Mutating a nanobody against a cupin domain protein

The target is a cupin type-1 domain-containing protein from leotiomyceta.

Target sequence, possibly a single domain of that protein: METLPEPILYHLKPTKLIPNSHKPLLHYKNAFVKDGQVDRTKAFDTFCGNEWDVQWVVRYGQHQRSHYHSQSHEVMVVVSGPGRIRWGVADLSDDPQEHTSGTAYEDGGLELGVNVGDLFVIPAGVAHKSYDPSANTASFGCMHTWAL

Starting nanobody, numbered sequentially rather than by an antibody scheme: DVQLVESGGGLVQPGGSLRLSCAASGRTSSIIATGWFRQAPGKEREFVVAILDDGSIADAVSLEGRFTISRDNAKNTVYLQINSLRPEDTAVYYCASMLPTLDREFPLPRSYSYWGQGTLVTVSS

Folding the sequences together gives this model.
Amino acid sequence: METLPEPILYHLKPTKLIPNSHKPLLHYKNAFVKDGQVDRTKAFDTFCGNEWDVQWVVRYGQHQRSHYHSQSHEVMVVVSGPGRIRWGVADLSDDPQEHTSGTAYEDGGLELGVNVGDLFVIPAGVAHKSYDPSANTASFGCMHTWAL
Amino acid sequence: DVQLVESGGGLVQPGGSLRLSCAASGRTSSIIATGWFRQAPGKEREFVVAILDDGSIADAVSLEGRFTISRDNAKNTVYLQINSLRPEDTAVYYCASMLPTLDREFPLPRSYSYWGQGTLVTVSS
């Protein structure tokens, strides 16, 4: 099993619309990067080898609407950047401009700049959205790990 | 209201291919994702793949990439290309549309608001 460095931890409290999690959002920098590119196969194999029962894969995602997964933990790695990710809050409008460039989203979130090799372990319940600009990501999710 | 109609099912030999269509009508501008599910006789409805309004694609890891989704926005139609067909792919295939929701569990049928009637794919020699 490949050892990841010590992650940065972020704690996100519930909002009116988003449960978030008592477990931290974990952030690893420069994960699985070789020659400026993310080795997606190595990322997938590393987590599968650690008893992640992967149920779904997103090969290329931009996540431009805030959402969460109530029953899945997710590993998300940025495969091209730069980008920004807004964590832990819901959009408050159907209009993409209002919830992206405007202010139509909940208070209390976390906003991070991201680039190639930023890898996140996202607890079930933690909302996420990429914006201004949207980073491209690869993700995979494991259902039913929340009970631990 | 959104209406979804699947087409393109039929009888196919193992190793063959099919392209299924899901034509959407009604208030389609609110759809944020279109997914494909399948249900074999006596089995639960199984997630296959979904395409989101931002172009992201989520697929079931168990299906090994044999299923490709694409979208034609001008026709309000989503396609499922199924390659290297196997007898175990025999099922009724359903398309489903997701309306805006915060909890987006792709494999869960409850995440999808509207469903088509299904199209049968039979894979046999």

All structures and effects on binding described here are predicted by a model, not measured in a laboratory.

The first variant carries S56H and A58Y, and ranks about level with the starting design. Binder S56 and A58 only graze the target, whereas H56 lies against target G61 and hydrogen-bonds to Q64, and Y58 rests on target W56 and V58. Losses elsewhere may cancel these gains: binder V61 gives up its backbone bond to target Q55, and binder F106 leaves target W56. The starting design remains the incumbent, the best so far.

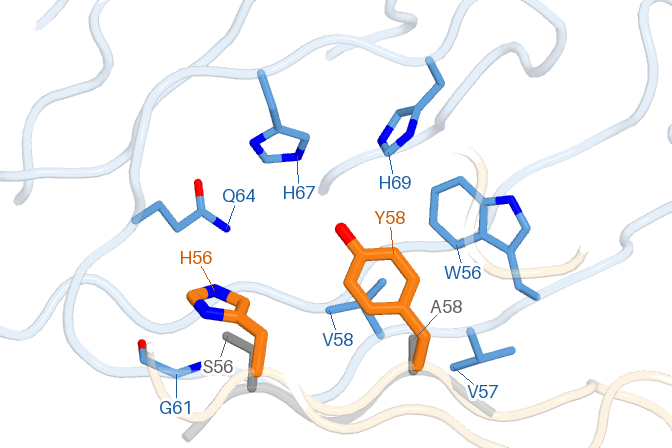
S56H and A58Y beside target W56, V58, G61 and Q64, with old side chains gray, new ones orange and target residues blue. These views use one predicted model apiece and draw its polar contacts as dashes; the text counts only contacts that most of the models share.

Combining D53G with S56R ranks far worse. The model cannot place this variant reliably, so its contacts are unknown. Glycine cannot make the salt bridge from binder D53 to target R65, a plausible cause, though the new arginine may contribute.

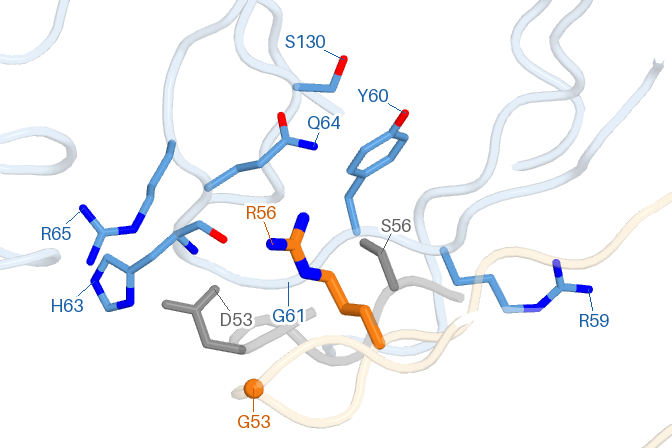
D53G and S56R with target Y60, G61 and R65.

The calculation strongly disfavors S56W with A58E. Again no dependable pose emerges. Both mutations enlarge small residues beside the target's V57 to Q62 stretch, so crowding is possible, but there are no contacts to confirm it.

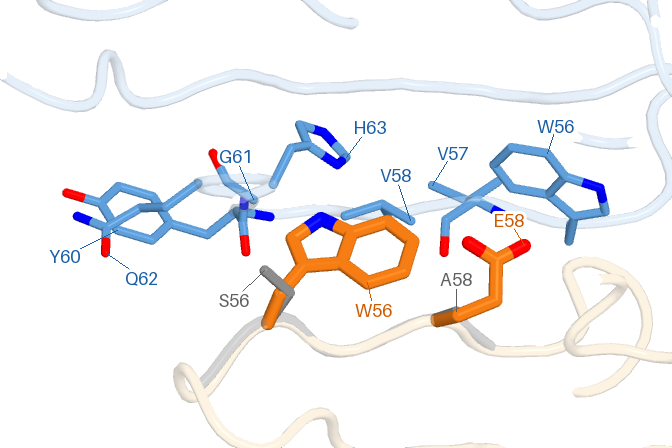
S56W and A58E, laid onto the incumbent's pose, near target V57, V58, Y60 and G61.

D54Y with L102I is inferior by the score. At binder position 54, tyrosine leans on target Q64 and R65 but forfeits aspartate's hydrogen bond to the target H63 backbone. Binder I102 keeps leucine's hold on target I18 and Y68 while losing L17 and A90, suggesting that shape matters as well as hydrophobicity.

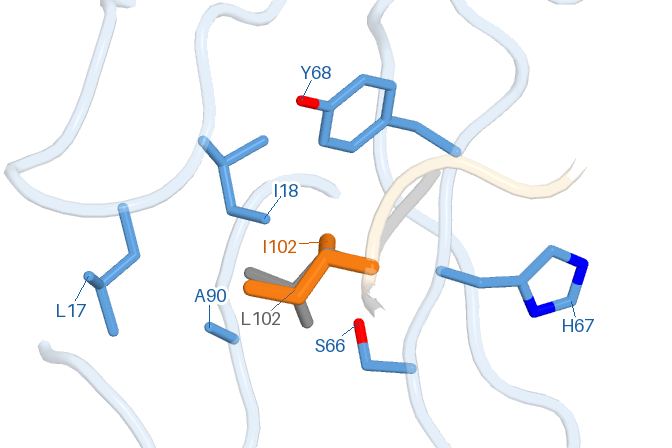
L102I among target L17, I18, Y68 and A90.

The variant with D103Y and F106Y ranks better. Binder Y103 still lies against target Y68 and S70, though without aspartate's hydrogen bonds to S70. The ring at binder position 106 moves from target W56 and H69 to H67. Farther away, binder I57 gains a backbone bond to target R59, and binder D53 and D54 settle against target R65 and H63, respectively. This closer CDR2 fit may outweigh lost CDR3 contacts with target Q71 and A90. Both mutations pass into the new incumbent.

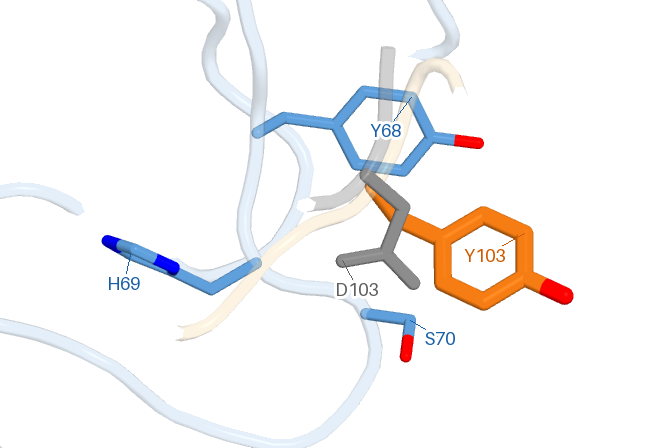
D103Y beside target Y68, H69 and S70.

Adding D59M and R104L gives a design that is superior by the score. Binder M59 loses aspartate's salt bridge to target R59 but retains the backbone bond to target V57. Binder L104 drops arginine's contacts with target R65 and S66, while still touching H67 and bonding through its backbone to Y68 and H69. The arginine sat near the positive charge of target R65, so a neutral side chain may relieve repulsion. Both mutations are kept, although their separate effects are unknown.

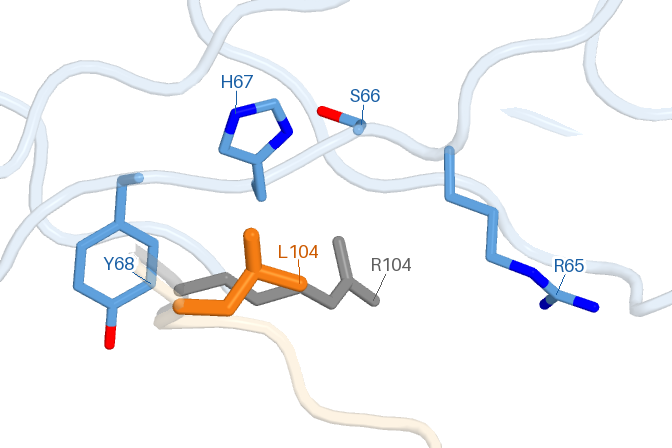
R104L with target R65, S66, H67 and Y68.

D54L together with M59L ranks far worse than this incumbent. Binder L59 preserves the backbone bond to target V57. Binder L54 touches target H63 and Q64, but its hydrocarbon side chain cannot hydrogen-bond to their backbone as aspartate does. That is the more visible loss, though L59 may share responsibility.

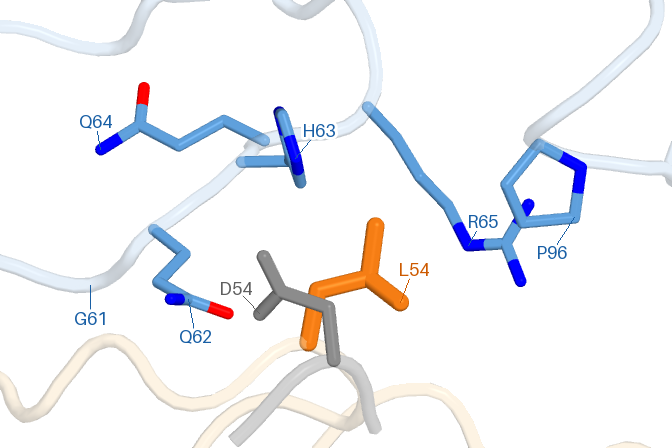
D54L beside target H63, Q64 and R65.

The pair D54R and Y103W is heavily disfavored by the calculation, and yields no trustworthy pose. In the incumbent, binder D54 bonds to the target backbone and binder Y103 rests on target Y68 and S70. Reversing a charge near target R65 or enlarging the ring could disturb this arrangement.

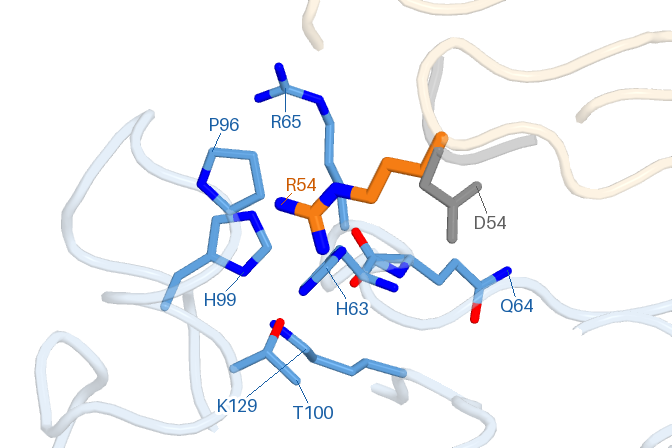
D54R, laid onto the incumbent's pose, near target H63, Q64 and R65.

S56D with Y103T leaves the ranking essentially unchanged. Binder D56 keeps serine's contacts with target Y60 and G61 and adds a hydrogen bond to Q64, while binder T103 touches target Y68 but no longer S70. Binder E64 gains a salt bridge to target R40, but bonds to the target backbone at H63 and Y68 disappear. The changes appear to balance, and the incumbent stays.

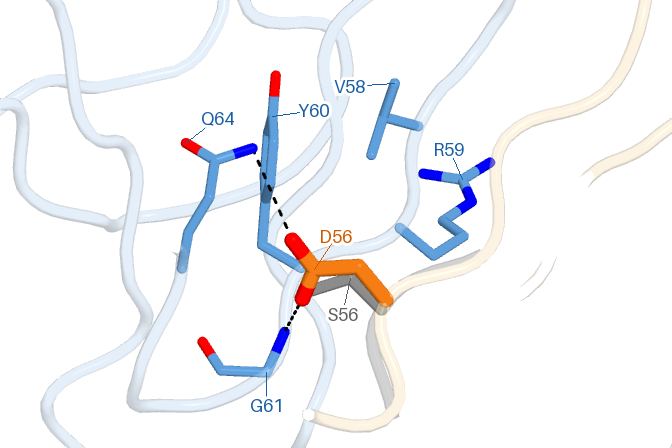
S56D with target Y60, G61 and Q64.

A variant bearing S56Y and L102V is far inferior by the score. Binder Y56 lies against target V58, G61 and H63, but serine's hydrogen bond to the target G61 backbone is gone, as is the bond from binder D54 to target H63. The shorter binder V102 no longer reaches target L17. Either mutation could account for the drop.

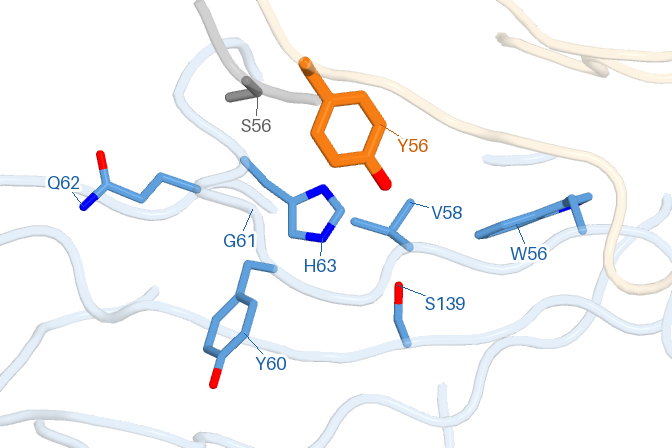
S56Y among target V58, Y60, G61 and H63.

With D53N and L104P, the design ranks far worse. Neutral N53 on the binder loses the salt bridge to target R65 and finds no lasting partner. Binder P104 still touches target H67, but the backbone bonds to target Y68 and H69 vanish. Proline lacks an amide hydrogen and restricts the backbone, which probably suits this pairing poorly.

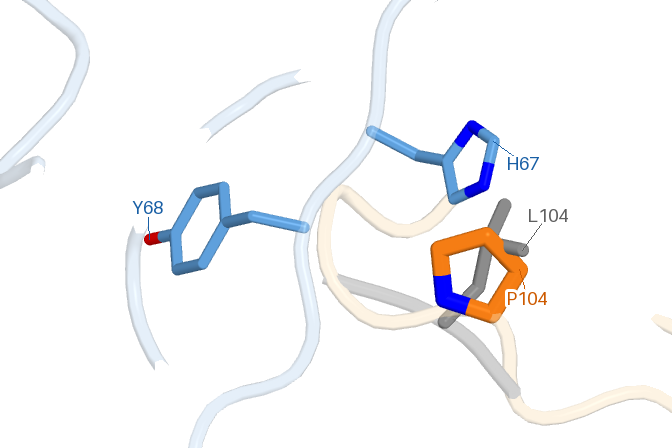
L104P beside target H67 and Y68.

The calculation is roughly indifferent to I32T with R110K. Binder T32 rests on target R65 as isoleucine does, and binder K110, like arginine, only brushes target Q71. A salt bridge appears between binder E64 and target R40 without evident benefit. Neither mutation is kept.

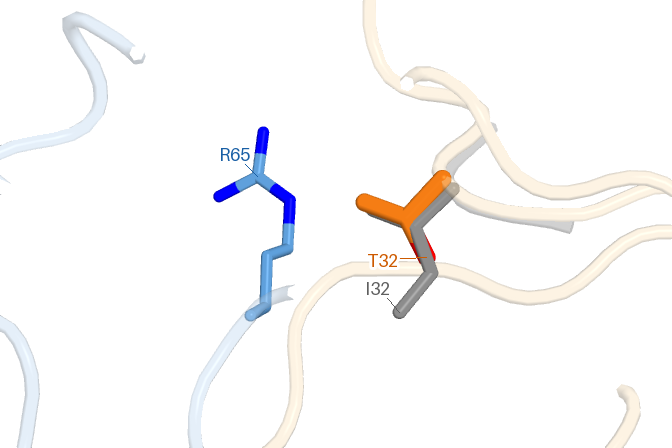
I32T next to target R65.

D53L plus L102F ranks worse. Binder F102 keeps leucine's contacts with target L17 and Y68 and also reaches A90, but binder L53 makes no consistent contact. The missing salt bridge to target R65 is the likelier cause, as every variant lacking binder D53 has fallen behind.

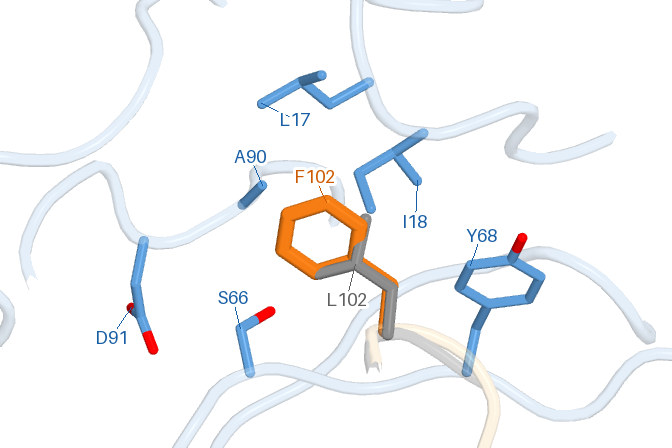
L102F among target L17, Y68 and A90.

Y103D with P107I is favored by the calculation. Restoring binder D103 recovers hydrogen bonds to the side chain and backbone of target S70. Binder I107 keeps proline's contacts with target V54 and W56 and trades target W146 for M143, a nonpolar patch that plausibly suits isoleucine. Since swaps in both directions at position 103 accompany gains, the partner mutations may matter more. This variant becomes the incumbent.

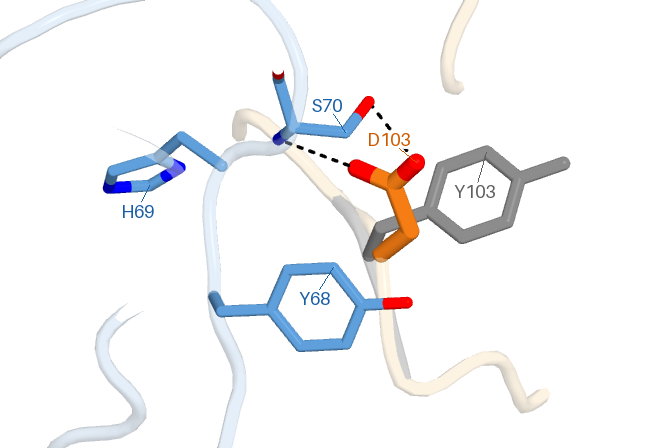
Y103D beside target Y68, H69 and S70.

M59A with I107S is greatly inferior by the score. Binder A59 maintains the backbone bond to target V57, but small, polar S107 loses target V54 and only skims W56 and M143. Binder I32 also leaves target R65, and binder D54 loses its bond to target H63. Uncovering the nonpolar patch may cost more than binder E105 gains through new bonds to the target backbone at S70 and Q71.

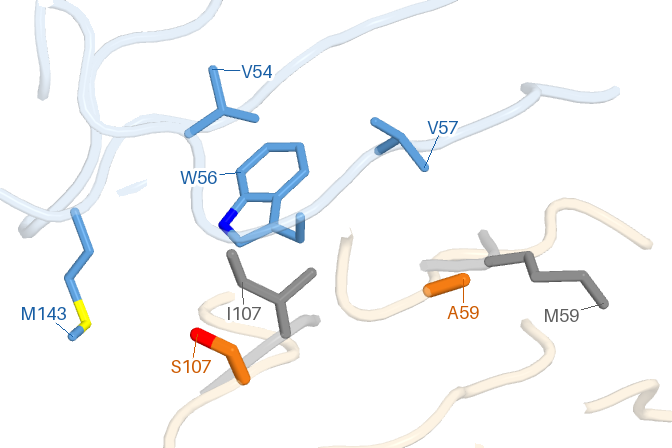
M59A and I107S with target V54, W56, V57 and M143.

The best design overall carries D59M, R104L, F106Y and P107I, with position 103 back at aspartate. It ranks far better than the start, and its interface is predicted with confidence.

Final sequence: DVQLVESGGGLVQPGGSLRLSCAASGRTSSIIATGWFRQAPGKEREFVVAILDDGSIAMAVSLEGRFTISRDNAKNTVYLQINSLRPEDTAVYYCASMLPTLDLEYILPRSYSYWGQGTLVTVSS

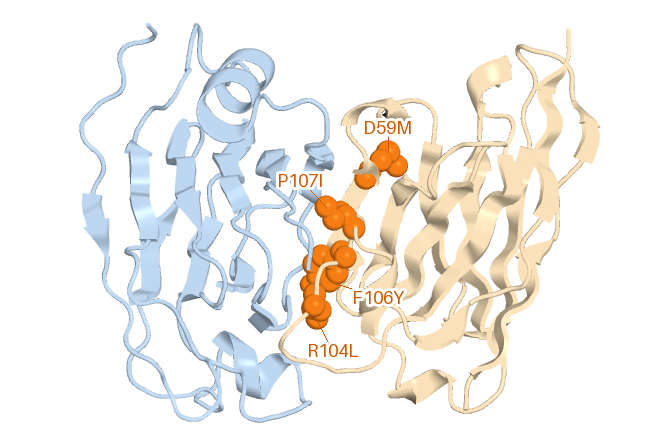
The final complex, with the target pale blue, the binder pale orange and side chains that differ from the start as orange spheres.

Because the mutations come in pairs, preferences at single positions are inferences. In and around CDR2, the predictions favor backbone pairing of binder I57, M59 and V61 with the target strand from Q55 to R59. They also favor aspartates at binder positions 53 and 54, facing target R65 and the backbone of target H63 and Q64. Serine suffices at binder position 56, where histidine and aspartate appear tolerated.

In CDR3, the predictions favor leucines at 102 and 104, both backbone-bonded to target Y68, tyrosine at 106 against target H67, and isoleucine at 107 on target V54, W56 and M143. Binder E105 supplies a hydrogen bond to target S72, while position 103 accommodates aspartate, tyrosine or threonine. In the binder, the predictions argue against replacing D53, D54 or L102, and against arginine, tryptophan or tyrosine at 56, leucine or alanine at 59, proline at 104 and serine at 107.